Scientist: The binder covers a surface of helices, short strands and loops, where arginines lie among small nonpolar side chains. The target is a transposase zinc-ribbon domain-containing protein from unclassified Gemmatimonadota, possibly just one domain of it.

Target sequence: MHQLQQWARVRARTTCPLRRGAWYRVVSLTAVEAVLEVHGRPLSVPRPLLQVLPIRPRMWSVVSRLRGAVTPPASWGARYGVCPRCAARAPLHERQATLRCPNCSFAFLIAWSDSHWRVFELLSGSPAARAVVKARDAARRLWRRSAPERSEA

Starting three-helix minibinder: NEFEDLLEALEDLMLQAEQNKFSEEEFRSFLEAAFKFYNEKLSPKEIEELISAFMKEFKKYKKEMAQ

This is the structural model for those sequences.
């Protein structure tokens, strides 16, 4: 019996008690809901709010500091790291490739680009991946046609 | 932006479809749930058109896999 150990993080939310950038173990997963292990307890989260990976991440998340936030301090700059193992926040230096976590002492690569996460998923070549490409292209056409003002960016 | 977040969430779901073997009903439920969170500047008509487009491609996928 094979069951993938899945991990999830919020995409960009302040409406749930999850730390931005932190990865949580998935206890159960349906089409619409995930139950995550958060501090040893289950927490139900709507699946569309999550990025889900089939393996444990071993790279620091790079998170944009919210304007006006007190934590982390502004002296850390515009972006900071979140440890893939213990979720500790840490300052990042430009062009830094790796960082040893000040809390758990493990060292990991830094995922400066979201492409680090998407490349592995899209390279599968599965029938589902091909359907995703077709649906995505169709949706983008509808988006541009229905709301030209929304696509100016 | 929110639309790109929606597309990423959908891509993640569909890439796992073989593992989860989602029904058409489950897939539509995901889309409806997603649009509760990713609907900025979308009218109800636009949302229905997007759902229809995704359901069309999912139905094709399911038909091709029915062997």
């Amino acid at each position: 019996m094979h069951q993938l150990q899945q991990w999830a993080r919020v995409r960009a939310r302040t409406t749930c008690p999850l730390r931005r950038g932190a990865w949580y173990r998935v206890v159960s997963l349906t089409a619409v809901e995930a139950v995550l292990e958060v501090h040893g307890r289950p927490l139900s989260v709507p699946r569309p709010l999550l990025q889900v990976l089939p393996i444990r991440p071993r790279m620091w998340s790079v998170v944009s500091r919210l304007r006006g936030a007190v934590t982390p301090p502004a002296s850390w700059g515009a972006r900071y790291g979140v440890c893939p193992r213990c979720a500790a926040r840490a300052p990042l230096h430009e062009r830094q490739a790796t960082l040893r976590c000040p809390n758990c002492s493990f060292a990991f690569l830094i995922a400066w680009s979201d492409s680090h996460w998407r490349v592995f998923e899209l390279l599968s070549g599965s029938p589902a991946a091909r359907a995703v490409v077709k649906a995505r292209d169709a949706a983008r056409r509808l988006w541009r046609r229905s709301a030209p003002e929304r696509s100016e960016a | 932006n929110e639309f790109e977040d929606l597309l990423e969430a959908l891509e993640d779901l569909m890439l796992q479809a073989e593992q989860n073997k989602f029904s058409e009903e489950e897939f539509r439920s995901f889309l409806e749930a997603a649009f509760k969170f990713y609907n900025e500047k979308l009218s109800p008509k636009e949302i229905e058109e997007l759902i229809s487009a995704f359901m069309k491609e999912f139905k094709k996928y399911k038909k091709e896999m029915a062997q």

Colleague: Every structure here, and every gain, loss or lack of change, is a computational estimate rather than a measurement. Each design is compared with the reference, the best so far, beginning with that starting sequence.

Scientist: What happens with Gln16 to Glu in the binder's first helix, plus Lys41 to Pro in a loop?

Colleague: The modelled interaction gets weaker. Gln16 hydrogen-bonds to target Arg47, and Lys41 lies against target Arg150. Proline restricts the backbone, but the variant cannot be placed reliably, and either substitution could be responsible.

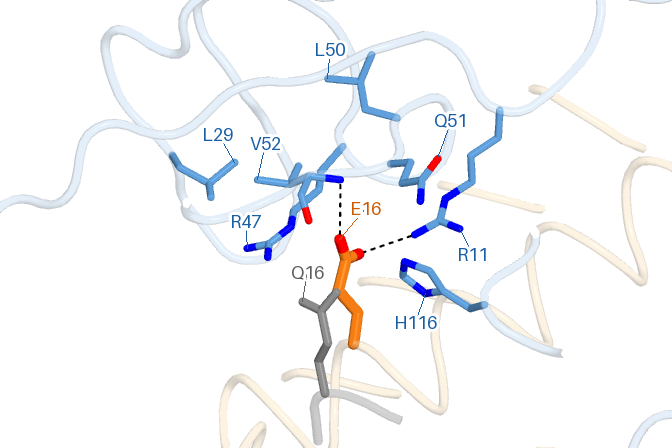
Gln16 to Glu near target Arg11, Arg47 and Leu50, with the old side chain gray, the new one orange and target residues blue. The close-ups each come from a single predicted structure, whose polar contacts are dashed; the text follows the consensus of the predictions, so the two can differ.

Scientist: And Glu26 to Tyr in the second helix, with Glu57 to Asp in the third?

Colleague: That pair is expected to hurt. Glu26 grazes target Ala31, while Glu57 rests on target Lys134 and Ala135. The shorter aspartate might reach less well, though the new pose is too uncertain to tell.

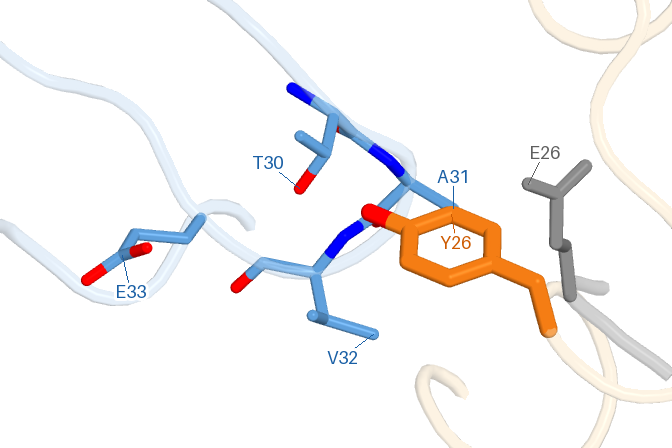
Glu26 to Tyr, laid onto the earlier pose, beside target Ala31 and Val32.

Scientist: What about Glu26 to Lys alone?

Colleague: It is less likely to bind, by the model, and again has no dependable pose. Positive charge may suit this arginine-rich target poorly, but the faint original contact explains little.

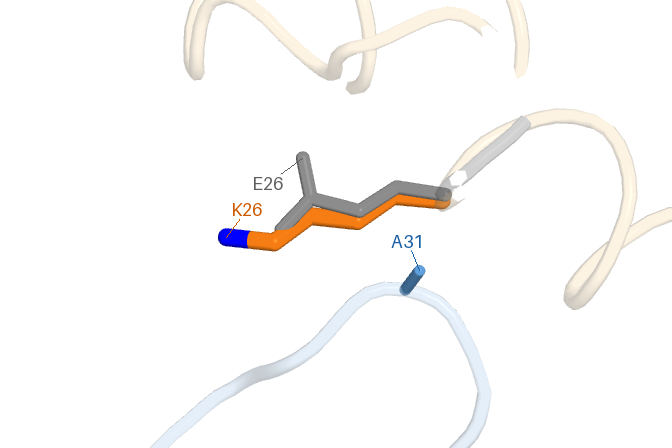
Glu26 to Lys beside target Ala31.

Scientist: How does Ala53 to Ile, in the third helix, fare?

Colleague: The modelled interaction gets much stronger. Alanine hardly reaches target Leu142, whereas isoleucine nestles against Ala135, Ala138 and Leu142. The branched side chain probably fills nonpolar space left by those small target alanines. Binder Glu49 also gains contact with Leu142, although some contacts go, including binder Glu8's salt bridge to target Arg11. This becomes the reference.

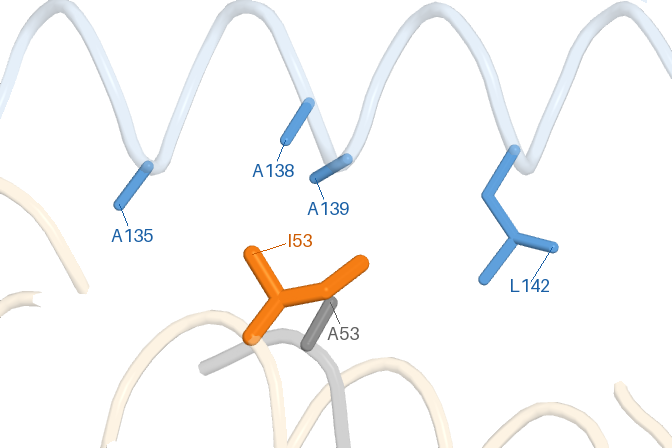
Ala53 to Ile among target Ala135, Ala138, Ala139 and Leu142.

Scientist: Keeping Ile53, what about Asn1 to Ser at the binder's tip and Ala34 to Tyr in the second helix?

Colleague: Together they are predicted to be deleterious. Ser1 loses a faint touch on target Arg13, and Tyr34 meets target Pro48, as alanine does. Binder Gln16 loses a hydrogen bond to the target's Val52 backbone, and two packing contacts vanish, suggesting a shifted fit.

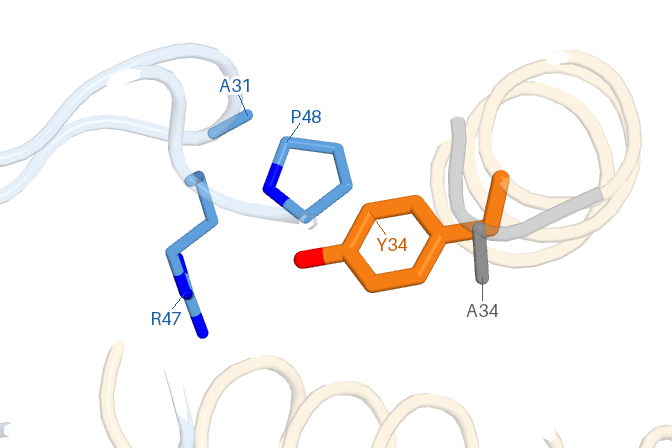
Ala34 to Tyr near target Ala31, Arg47 and Pro48.

Scientist: And Ala34 to Tyr by itself?

Colleague: It is far less likely to bind, by the model. The ring may be hard to accommodate beside target Pro48 in this sequence, but no trustworthy pose is available to confirm that.

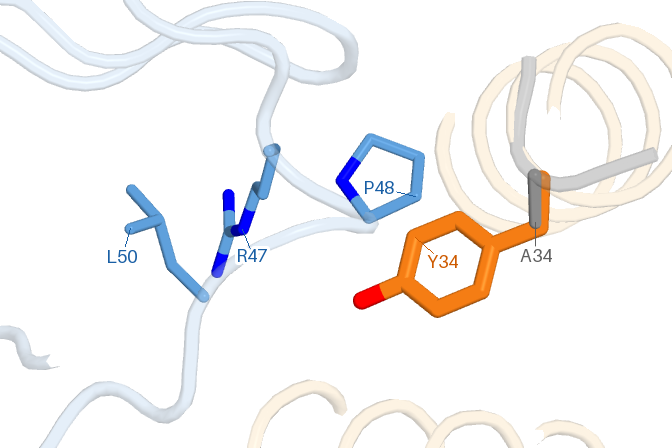
Ala34 to Tyr near target Arg47, Pro48 and Leu50.

Scientist: What does Met14 to Leu do in the first helix?

Colleague: It is expected to hurt. Both side chains contact target Ala131 and Val132, but neighboring binder Leu15 loses target Leu122. Flexible, unbranched methionine may fit this patch better.

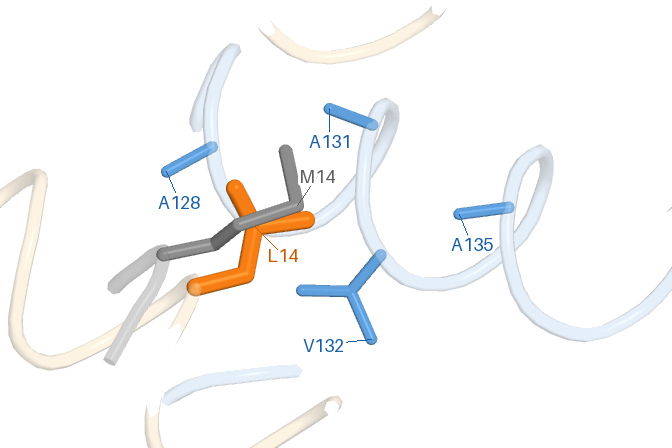
Met14 to Leu beside target Ala131 and Val132.

Scientist: How about Phe30 to Tyr, in the second helix?

Colleague: The modelled interaction gets much weaker. Either ring sits against target Ala31, Arg47 and Pro48, so the contacts don't explain it. Burying the added hydroxyl without a partner is one possible cost.

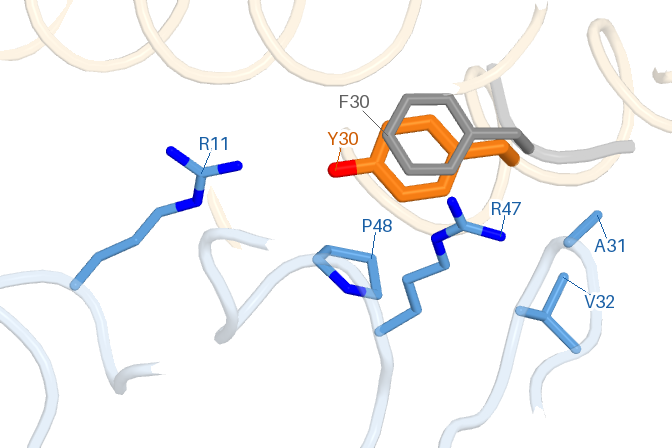
Phe30 to Tyr near target Ala31, Arg47 and Pro48.

Scientist: What about Asp5 to Phe with Ala9 to Met, both in the first helix?

Colleague: The prediction is deleterious. Phe5 touches target Arg11 and Arg13 but cannot keep aspartate's salt bridge to Arg13. Met9, like alanine, contacts Arg11. Binder Asp12 also loses its bridge to target Arg118, so new packing may not repay the lost charge pairs.

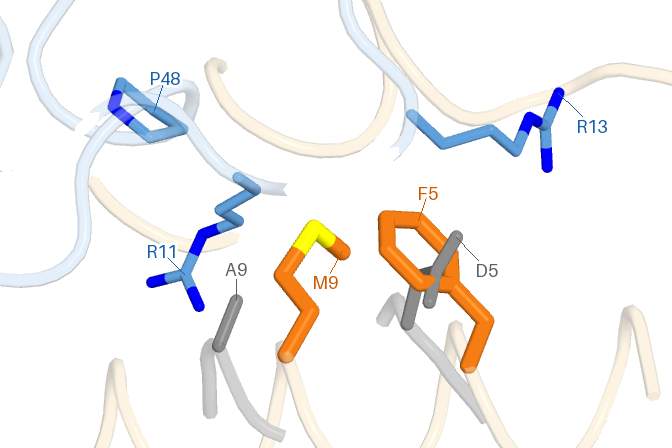
Asp5 to Phe and Ala9 to Met near target Arg11 and Arg13.

Scientist: And two loop substitutions, Phe22 to Met and Tyr38 to His?

Colleague: Those are expected to hurt badly. Phe22 covers target Ala31 and Arg47, while Tyr38 lies on target Pro48 and hydrogen-bonds to its backbone. Losing either large ring could matter, but the variant's placement is unreliable.

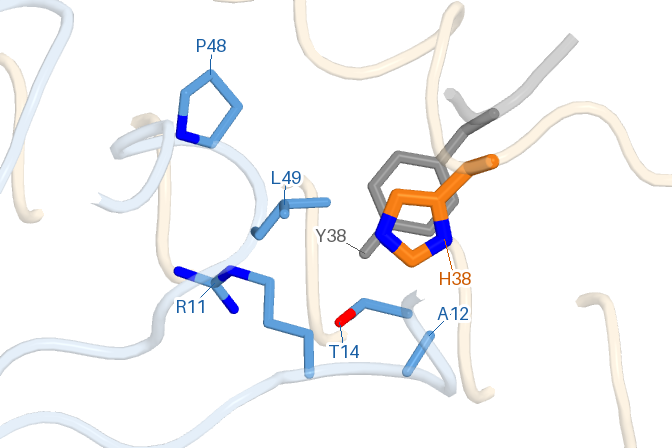
Tyr38 to His near target Arg11, Pro48 and Leu49.

Scientist: What about Asn20 to Ser in the first helix, together with Ala34 to Tyr?

Colleague: This design is more likely to bind, by the model. Asn20 only brushes target Arg47, whereas Ser20 hydrogen-bonds to it. Tyr34 reaches target Arg11 as well as Pro48. Binder Glu2, Asp5 and Leu13 gain contacts along the target's Arg11 to Arg13 loop, although binder Asp12's bridge to target Arg118 goes. Since tyrosine alone is predicted to hurt, its effect seems to depend on context; Ser20 is never assessed alone. Both join Ile53 in the new reference.

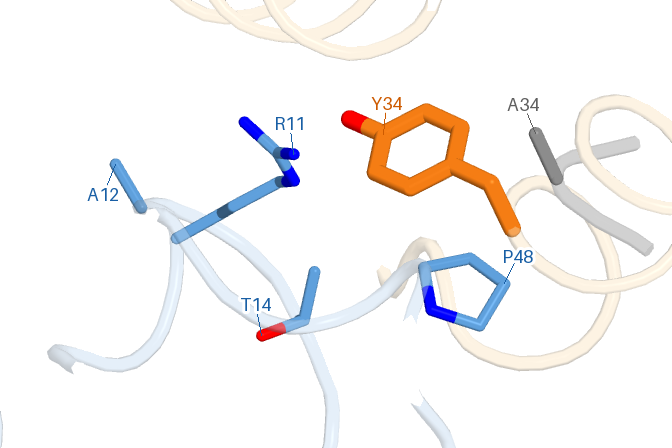
Ala34 to Tyr beside target Arg11, Ala12, Thr14 and Pro48.

Scientist: From there, what do Met14 to Leu and Leu15 to Met do?

Colleague: The swap is predicted to be strongly deleterious. Leu14 keeps target Val132 but loses Ala131, as does binder Tyr61 lose Ala131. Met15 retains Val132 and adds target Ala128. Side-chain shape seems important here, though the substitutions' shares can't be separated.

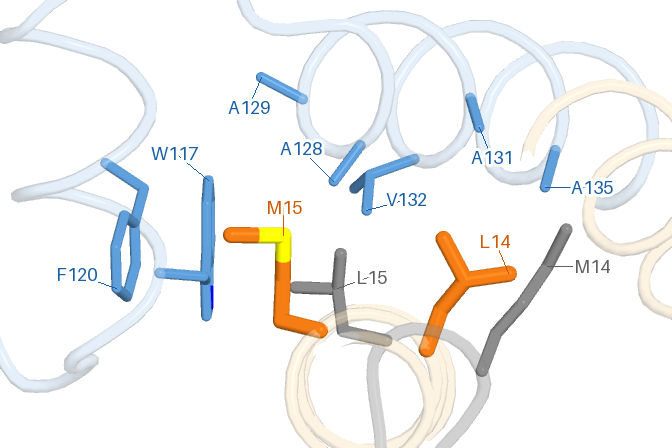
Met14 to Leu and Leu15 to Met near target Ala128, Ala131 and Val132.

Scientist: And Glu2 to Ala in the first helix, with Ser29 to Glu in the second?

Colleague: The modelled interaction gets far weaker. Ala2 gives up glutamate's contact with target Arg13, and neither residue at binder position 29 holds a lasting contact. Binder Asp5, Asp12 and Tyr34 lose packing on target Ala12 or Arg11, suggesting a looser hold on that loop.

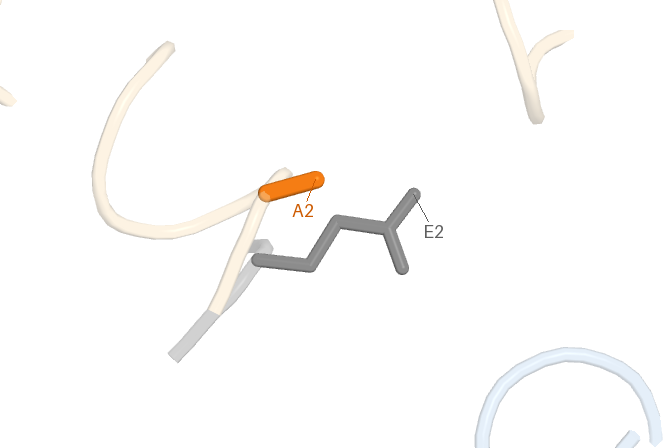
Glu2 to Ala, with the old binder laid onto the new pose and no target residue close enough to draw.

Scientist: What about Gln16 to Glu, now with Glu24 to Asp in the second helix?

Colleague: They are expected to hurt. Glu16 forms a salt bridge with target Arg11, replacing glutamine's hydrogen bonds to target Arg47 and the Leu50 backbone. Unlike glutamine, charged glutamate cannot donate a side-chain hydrogen bond, which may matter. Binder position 24 makes no persistent contact either way.

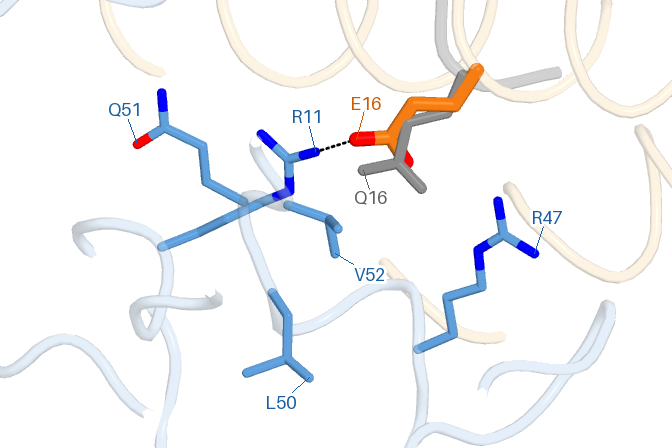
Gln16 to Glu near target Arg11, Arg47 and Leu50.

Scientist: How do Leu15 to Met and Phe30 to Leu fare?

Colleague: By the model, binding is much less likely. Leu15 sits on target Val132, and Phe30 on target Arg47 and Pro48. Two nonpolar contacts change at once, and without a credible pose neither can be singled out.

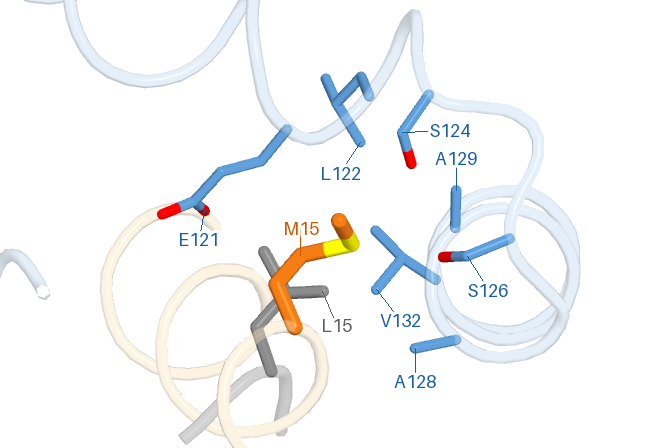
Leu15 to Met near target Ala128, Ala129 and Val132.

Scientist: What about Asp5 to Val?

Colleague: That is predicted to be deleterious. Aspartate rests on target Ala12 and Arg13 and pairs with the latter's charge, while valine scarcely reaches either. As with phenylalanine here, the missing salt bridge is a plausible cause.

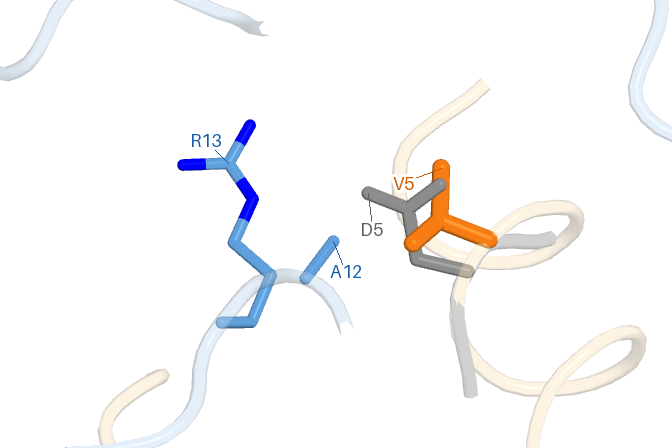
Asp5 to Val beside target Ala12 and Arg13.

Scientist: And Phe22 to Asn with Phe30 to Leu?

Colleague: They are expected to hurt severely. The pair removes the rings covering target Ala31, Arg47 and Pro48. Smaller side chains probably cover that patch less well, though the resulting pose is uncertain.

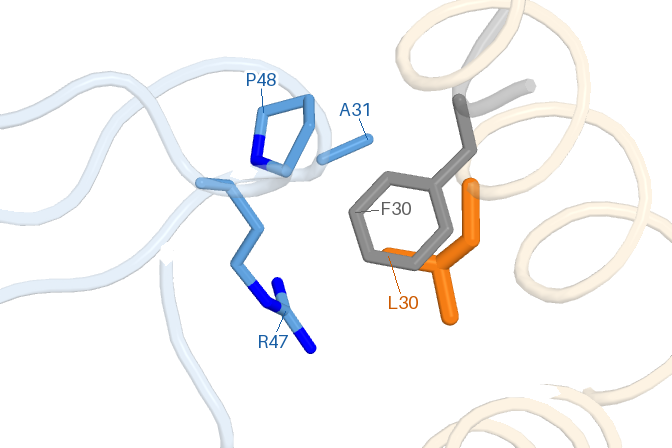
Phe30 to Leu near target Ala31, Arg47 and Pro48.

Scientist: Which design is best overall?

Colleague: The one carrying Asn20 to Ser, Ala34 to Tyr and Ala53 to Ile. Its modelled interaction is much stronger than the starting design's, and its interface is confidently predicted.

Final sequence: NEFEDLLEALEDLMLQAEQSKFSEEEFRSFLEAYFKFYNEKLSPKEIEELISIFMKEFKKYKKEMAQ

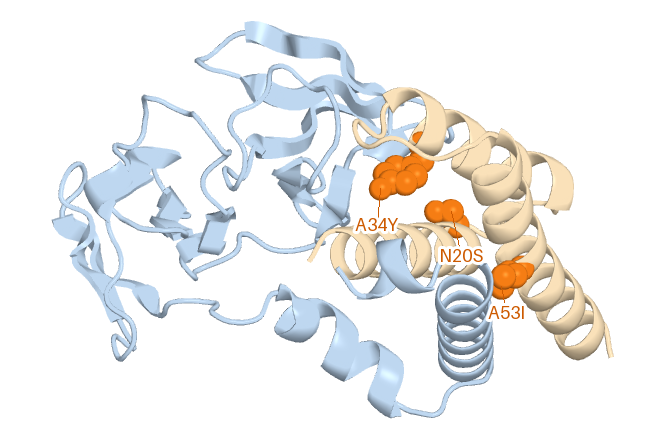
The whole final complex, with the target pale blue, the binder pale orange and the substituted side chains as orange spheres.

Scientist: So what does this target want from a binder?

Colleague: The predictions favor nonpolar packing along the target's Ala131 to Leu142 stretch, with a substantial side chain such as isoleucine at binder position 53, methionine at 14 and leucine at 15. Over target Ala31, Arg47 and Pro48, they favor keeping the binder's phenylalanines at 22 and 30.

They also favor partners for the target's arginines: binder Asp5 for Arg13, and the neutral hydrogen-bonding Gln16 and Ser20 for Arg47. Binder Glu4, Glu11 and Asp12 supply further salt bridges, though they are never varied.

The binder substitutions to avoid, by the model, are nonpolar residues at 5, leucine at 14, lysine at 26, tyrosine at 30, and tyrosine at 34 without Ser20. The evidence at 15, 16 and 22 is less firm, because it comes only from paired substitutions.